# A nanobody against a putative addiction module antidote protein

The binder covers a surface of aromatic and small hydrophobic side chains, edged with charges and formed by helices and loops. It belongs to a putative addiction module antidote protein from Duganella lactea.

Target sequence: MPDYHPYDFAAALVDAASIKTFLSEALQPGDMRYFSAALTIVGRSKGITELAVKTALPHEQIAAALTAPDNLRSATTCAILQAIGLQLHPSSAS

Starting nanobody: QVQLVESGGGLVQAGGSLRLSCAASGSTFKDMPAGWYRQAPGKERELVAAIFRSSRNTYYADSVKGRFTISRDNAKNTVYLQMNSLKPEDTAVYYCAAEELRYPSMYWGQGTQVTVSS

Computed backbone of the complex, before any changes:
Amino acid sequence: MPDYHPYDFAAALVDAASIKTFLSEALQPGDMRYFSAALTIVGRSKGITELAVKTALPHEQIAAALTAPDNLRSATTCAILQAIGLQLHPSSAS
Amino acid sequence: QVQLVESGGGLVQAGGSLRLSCAASGSTFKDMPAGWYRQAPGKERELVAAIFRSSRNTYYADSVKGRFTISRDNAKNTVYLQMNSLKPEDTAVYYCAAEELRYPSMYWGQGTQVTVSS
């Protein structure tokens, strides 16, 4: 019988603080595919509940935006990052 | 293309200690979140401890906080779980796991039995 539990490390991301630490580290390699995948894990985590409070955005909208293939381009993703004190640096790409 | 091999399990009396090791193949292991799950008979697997790219970024289940310590040695491609003050309820098969984020895939070891007798 296949087990469909999504066992990944999203279970470790229980609040906004753990999410901030995880995403801060995910930015360190400078690999945006890596960071996009990290956002996907956050989108499956229990810590989204606190992010919804901080941003005044619906839980479902946050989860959908973070797990989408184009999550790096989402305004919702940008709002989440700003709410936890992280910022992508689009000006450094000029 | 990561293989994980656990070792260090065994039989120990309550109050005792064991150190589990998880040796990984593959140069990307140091970038991967890694950790330990456990599964007691008739129960679902539960995350026991996790360690992220930074050795200081760790997570512990409430049932093991203060007793278990996870660490990693990236030079050896190895993650450790130091288990102290063991209790009979810690009896389970312990699985090492790691997640590749860029090509999302979850890698699992075969498991190592930990048995804590009273």
């Amino acid at each position: 019988m296949p087990d469909y539990h999504p066992y990944d490390f999203a279970a470790a991301l229980v609040d906004a603080a753990s999410i901030k630490t995880f995403l801060s580290e995910a930015l360190q390699p400078g690999d945006m595919r890596y960071f996009s995948a990290a956002l996907t894990i956050v989108g499956r985590s229990k810590g989204i509940t606190e992010l919804a409070v901080k941003t005044a955005l619906p839980h479902e909208q946050i989860a959908a935006a973070l797990t989408a293939p184009d999550n790096l381009r989402s305004a919702t993703t940008c709002a989440i990052l700003q709410a936890i004190g992280l910022q992508l640096h689009p000006s450094s790409a000029s | 293309q990561v293989q994980l091999v656990e070792s260090g399990g065994g039989l120990v009396q309550a109050g005792g200690s064991l150190r589990l090791s998880c040796a990984a193949s593959g140069s990307t292991f140091k970038d991967m979140p890694a950790g330990w799950y456990r599964q007691a008979p008739g129960k679902e697997r539960e995350l026991v401890a996790a360690i992220f790219r930074s050795s200081r970024n760790t997570y512990y289940a409430d049932s093991v906080k203060g007793r278990f310590t996870i660490s990693r040695d990236n030079a050896k491609n190895t993650v450790y779980l130091q288990m102290n003050s063991l209790k009979p309820e810690d009896t389970a098969v312990y699985y090492c796991a790691a997640e590749e984020l860029r090509y999302p895939s979850m890698y699992w070891g075969q498991g190592t039995q930990v048995t804590v007798s009273s």

Both chains are numbered sequentially, without an antibody scheme. All structures and outcomes here are model predictions, plausible but untested. Each variant edits the template, the best binder so far, and edits carry forward only where stated.

## The contacts around target Phe9 and Tyr34

Problem: Binder Ala50 rests on target Phe9, and binder Leu101 on target Tyr34, Ala38 and Ile41. Is Ala50→Gly + Leu101→Asp predicted to bind more strongly?

Solution: No, it appears far weaker, with no reliable pose. Removing a methyl group and putting charge on a hydrophobic patch could each be costly.

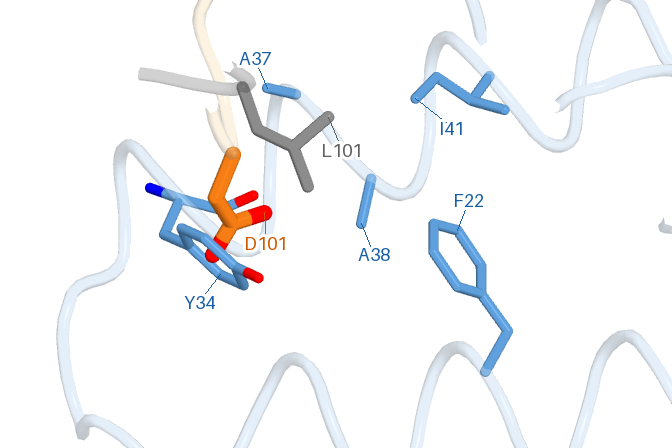
Leu101→Asp, overlaid on the template's pose near target Tyr34, Ala38 and Ile41, with the old side chain gray, the new orange and target residues blue. Each close-up shows one of several predicted models, with close polar atoms joined by dashes; the text goes by what most predictions agree on, which may be fewer bonds.

Problem: Binder Pro33 touches target Phe9, and binder Arg102 target Tyr34. Is Pro33→Asn + Arg102→Lys a better binder in the model?

Solution: No, it is much poorer and cannot be placed confidently. Polar asparagine may suit the phenyl ring badly, though lysine could also be responsible.

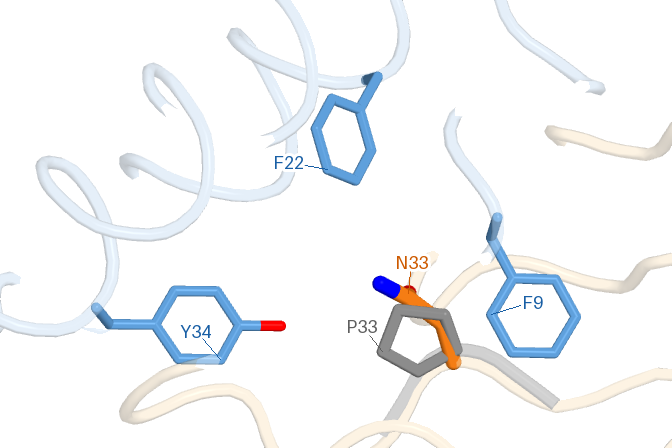
Pro33→Asn, overlaid on the template's pose near target Phe9, Phe22 and Tyr34.

## CDR2 and the flanking CDR3 contacts

Problem: Binder Tyr59 contacts target Ala12, and binder Tyr103 target Arg33. Does Tyr59→Phe + Tyr103→Ile leave predicted affinity intact?

Solution: Yes, roughly. Phe59 keeps its contact and Ile103 makes no lasting one, suggesting that neither the hydroxyl at 59 nor the ring at 103 is essential.

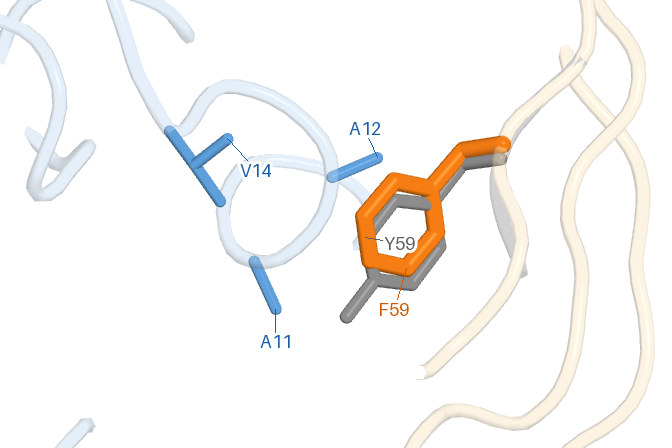
Tyr59→Phe beside target Ala11, Ala12 and Val14.

Problem: Binder Asn57 touches target Thr21 and hydrogen-bonds to target Glu25. Should we prioritize Asn57→Lys?

Solution: No, predicted binding falls. Lys57 lies against target Ser18 and Thr21 without pairing with Glu25, so it probably surrenders a hydrogen bond for too little return.

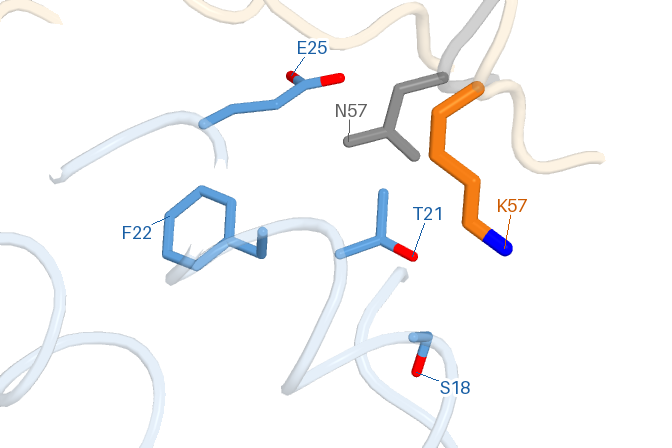
Asn57→Lys among target Ser18, Thr21 and Glu25.

Problem: Binder Phe52 sits on target Ala12 and Phe22, and binder Met106 on target Asp8 and Phe9. Is Phe52→His + Met106→Tyr modelled as tighter or looser?

Solution: Looser. His52 hydrogen-bonds to target Glu25 and Tyr34, and Tyr106 moves to target Pro6. The pose shifts and binder Leu47 leaves target Phe9, Ala11 and Ala12, so the new bonds apparently fail to repay the lost packing.

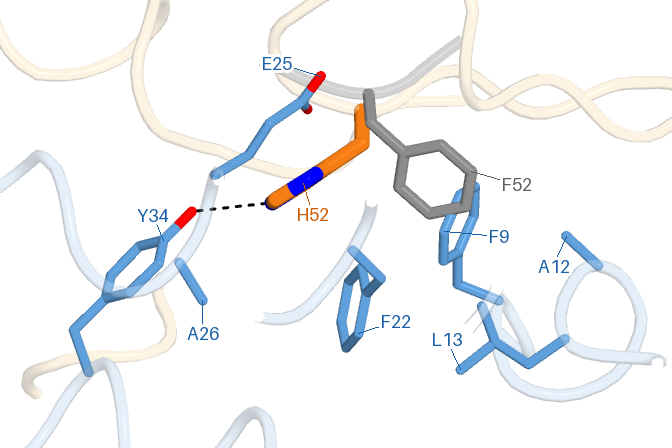
Phe52→His near target Phe9, Phe22, Glu25 and Tyr34.

Problem: The backbone of binder Ser54 bonds to target Glu25, while binder Leu101 covers target Tyr34, Ala38 and Ile41. Is Ser54→Asp + Leu101→Tyr expected to bind more strongly?

Solution: No, far more weakly, and its placement is uncertain. Aspartate may repel Glu25, or tyrosine may be too bulky.

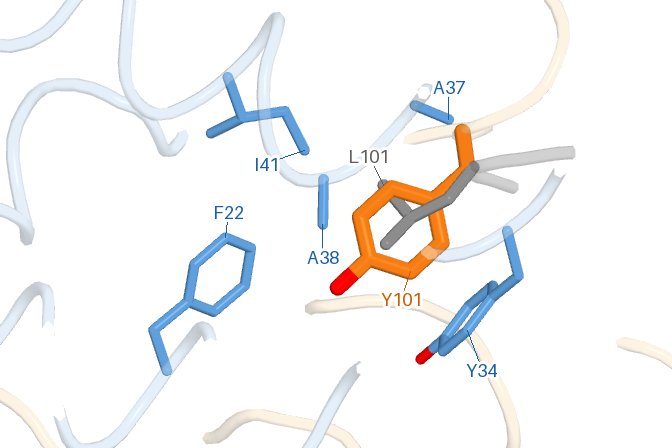
Leu101→Tyr, overlaid on the template's pose near target Tyr34, Ala38 and Ile41.

Problem: Binder Ala50 meets target Phe9, and binder Tyr103 target Arg33. Does Ala50→Pro + Tyr103→Lys make a better binder?

Solution: No, the prediction is poorer. Pro50 touches target Phe9 and Ala12, Lys103 finds no steady partner, and binder Asn57 loses target Thr21 and Glu25. Proline may distort the start of CDR2.

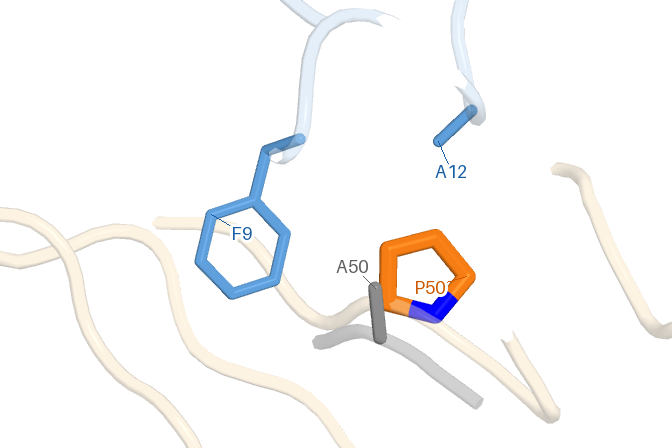
Ala50→Pro beside target Phe9 and Ala12.

Problem: Binder Asn57 engages target Thr21 and Glu25, and binder Tyr59 target Ala12. Does affinity survive Asn57→Lys + Tyr59→Asn?

Solution: No, predicted affinity drops sharply, with no trustworthy pose. Lys57 alone costs less, so losing the ring at 59 probably adds harm.

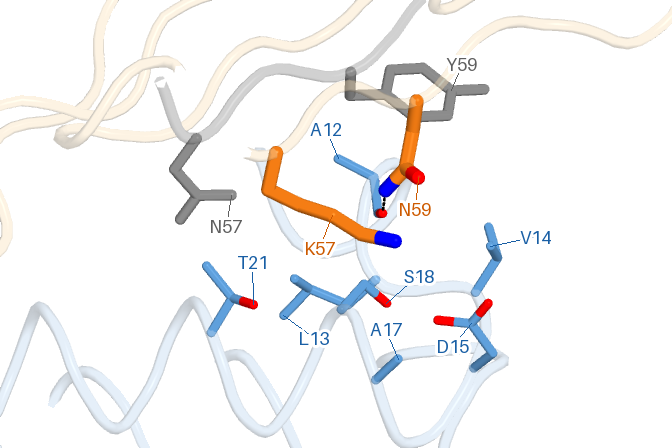
Asn57→Lys + Tyr59→Asn near target Ala12, Val14, Ser18 and Thr21.

Problem: Binder Arg53 leans on target Pro29. Does Arg53→Leu deserve priority?

Solution: Yes, predicted binding rises greatly, and this becomes the template. Leu53 nestles among target Phe22, Glu25, Ala26 and Tyr34, likely burying hydrophobic surface that arginine left unused. Nearby, binder Phe52 gains target Leu13, binder Ser54 adds a hydrogen bond to target Glu25, and binder Asn57 switches its bond to the backbone of target Ser18.

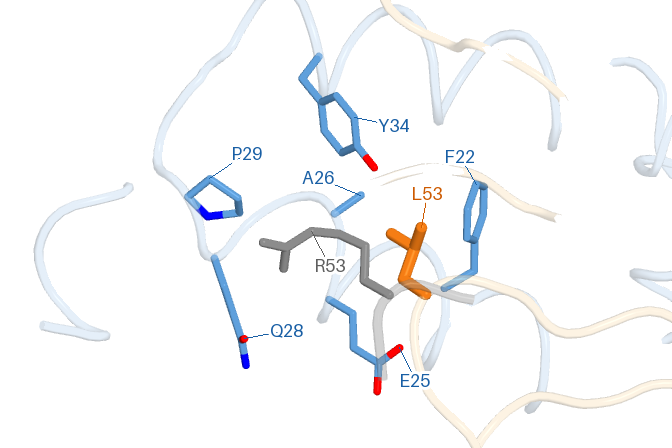
Arg53→Leu among target Phe22, Glu25, Ala26, Pro29 and Tyr34.

Problem: Binder Asn57 now bonds to target Ser18 and touches Thr21, while binder Tyr103 contacts target Arg33. Is Asn57→Tyr + Tyr103→Glu tighter or looser?

Solution: Much looser in the model. Tyr57 bonds instead to the backbone of target Ala12, and Glu103 holds no contact. Binder Leu53 loses target Phe22 and Ala26, suggesting that the larger ring displaces CDR2.

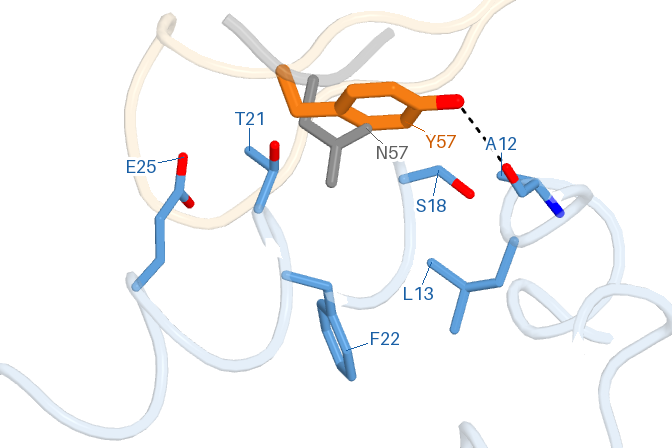
Asn57→Tyr near target Ala12, Ser18 and Thr21.

## CDR1 and the neighbouring hydrophobic surface

Problem: The backbone of binder Asp31 bonds to target Tyr34, and binder Ala34 grazes target Phe9. Is Asp31→Thr + Ala34→Leu predicted to bind more strongly?

Solution: Yes, and both edits join the template. Thr31 keeps the bond and adds packing against Tyr34, Leu34 remains marginal, and binder Leu101 gains target Phe22. Threonine's methyl may suit the ring, but neither edit is tested alone.

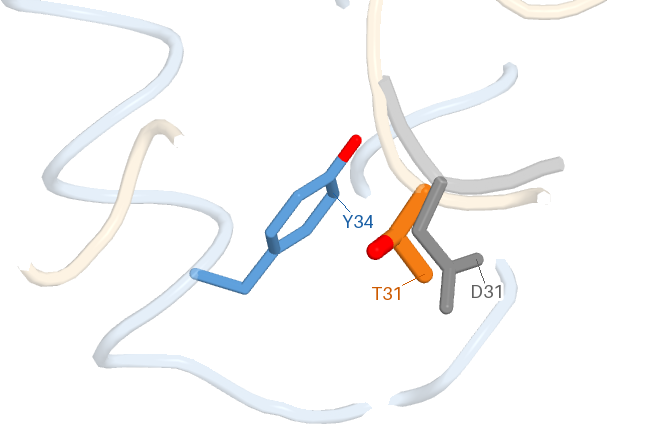
Asp31→Thr beside target Tyr34.

Problem: Binder Pro33 lies on target Phe9, and binder Leu101 on target Phe22, Tyr34, Ala37, Ala38 and Ile41. Is Pro33→Arg + Leu101→Glu the better binder?

Solution: No, it is modelled as far poorer, without a dependable pose. Both edits bring charge to nonpolar surface, where shedding water is probably expensive.

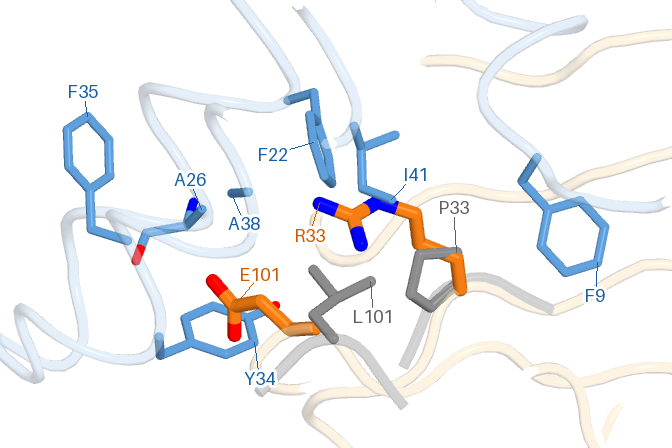
Pro33→Arg + Leu101→Glu, overlaid on the template's pose near target Phe9, Phe22, Tyr34 and Ile41.

Problem: Binder Gly35 brushes target Phe9, and binder Tyr59 covers target Ala12 and Val14. Does Gly35→Asp + Tyr59→Lys preserve affinity?

Solution: No, predicted affinity falls steeply and the pose is unresolved. Aspartate may crowd Phe9, while lysine is likely a poor substitute for a flat ring.

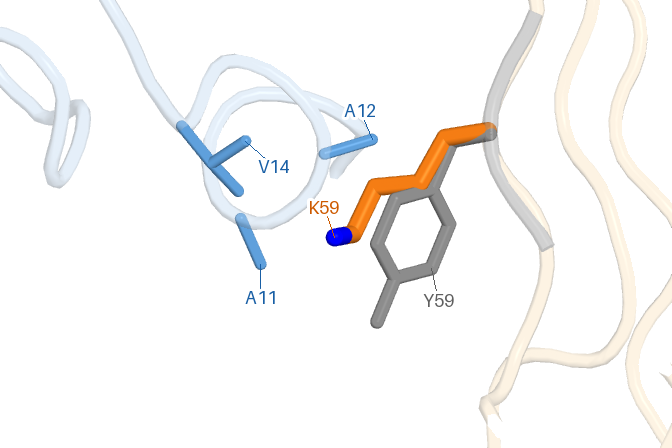
Tyr59→Lys, overlaid on the template's pose near target Ala11, Ala12 and Val14.

## CDR3 and the bases of the loops

Problem: Binder Ala98 only skims target Phe9. Should we put Ala98→Tyr first in line?

Solution: No, predicted binding falls heavily. Tyr98 adds no real contact, while binder Glu99 loses its bond to the backbone of target Phe9, binder Leu101 leaves target Ala38, and binder Arg102 leaves target Tyr34. The bulk probably reshapes CDR3.

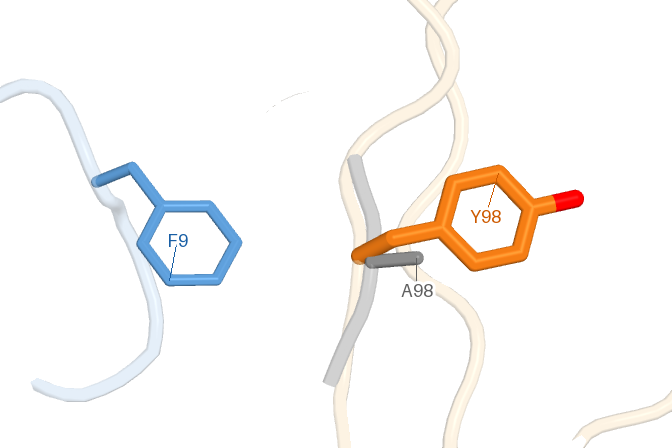
Ala98→Tyr near target Phe9.

Problem: Binder Leu101 spans target Phe22, Tyr34, Ala37, Ala38 and Ile41, and binder Tyr103 hydrogen-bonds to target Arg33. Is Leu101→Ile + Tyr103→Arg tighter or looser?

Solution: Tighter in the model, so both edits enter the template. Ile101 keeps those partners except Phe22, and Arg103 has no stable contact. The contacts do not explain the gain, and neither edit can take sole credit.

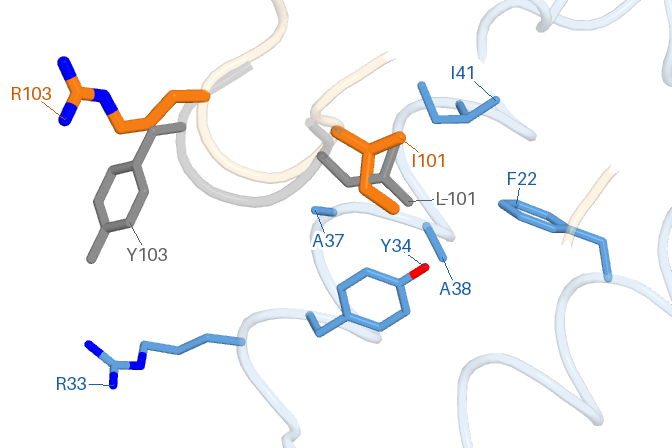
Leu101→Ile + Tyr103→Arg near target Arg33, Tyr34, Ala38 and Ile41.

Problem: Binder Gly35 lies just within reach of target Phe9. Is Gly35→Lys expected to bind more strongly?

Solution: No, far more weakly. Lys35 touches target Tyr7 and bonds to its backbone, but the pose shifts and binder Tyr37 and Leu47 both lose Phe9. Glycine probably leaves room that this ring needs.

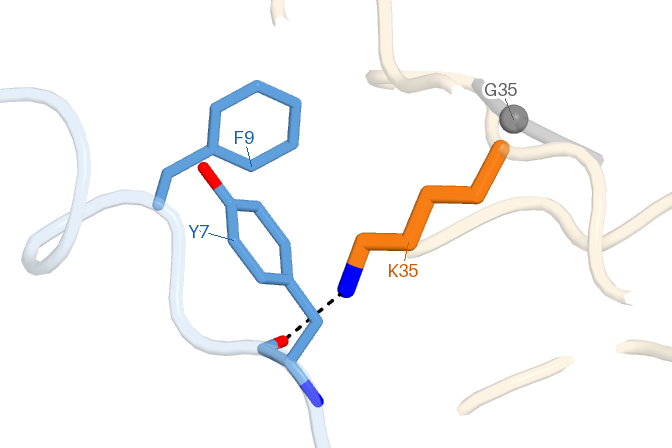
Gly35→Lys near target Tyr7 and Phe9, with the old binder overlaid on the new pose.

Problem: Binder Phe52 contacts target Phe9, Ala12, Leu13 and Phe22. Binder Glu99, though close to target Asp8, bonds to the Phe9 backbone and forms a salt bridge with target Arg44. Is Phe52→Trp + Glu99→Asn a better binder?

Solution: No, it is predicted to be much poorer. Trp52 adds target Ile41, but Asn99 loses both polar links and binder Ala50 leaves Phe9. The missing links are a plausible cause, as is crowding by tryptophan.

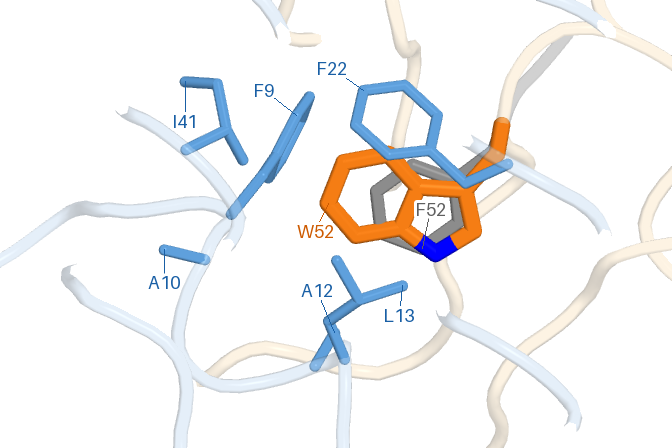
Phe52→Trp among target Phe9, Leu13, Phe22 and Ile41.

## The whole interface

The best design carries Asp31→Thr + Ala34→Leu + Arg53→Leu + Leu101→Ile + Tyr103→Arg. It is predicted to bind far better than the start, with a confidently modelled interface.

Final sequence: QVQLVESGGGLVQAGGSLRLSCAASGSTFKTMPLGWYRQAPGKERELVAAIFLSSRNTYYADSVKGRFTISRDNAKNTVYLQMNSLKPEDTAVYYCAAEEIRRPSMYWGQGTQVTVSS

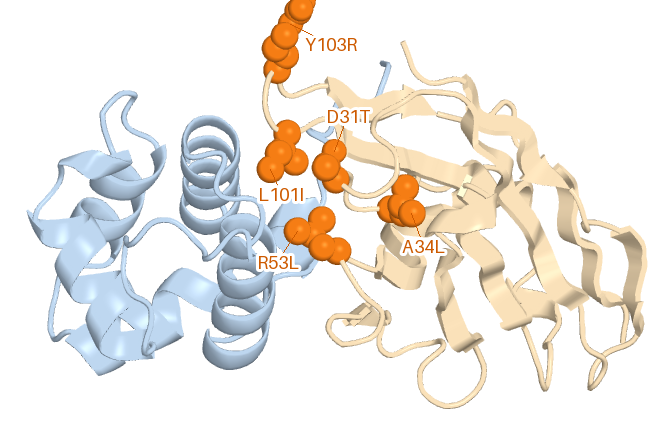
The final complex, with the target pale blue, the binder pale orange and side chains that differ from the start as orange spheres.

The predictions favor a snug, largely nonpolar enclosure for target Phe9, built from binder Pro33, Tyr37, Leu47, Ala50, Phe52 and Met106, with positions 35 and 98 kept small. Binder Tyr37, Arg45 and Trp108 cover target Tyr7.

Around target Phe22, Tyr34 and Ile41, they favor branched aliphatic side chains at binder 53 and 101; Leu53 is the only gain traced to a single edit. They also favor keeping a ring at binder 59, Ser54 against target Glu25, Asn57 against target Ser18, and Glu99 against target Arg44. Binder 103 appears tolerant.

The changes to avoid are charge on the hydrophobic patches, extra bulk at the loop bases, and new hydrogen bonds bought at the expense of existing packing.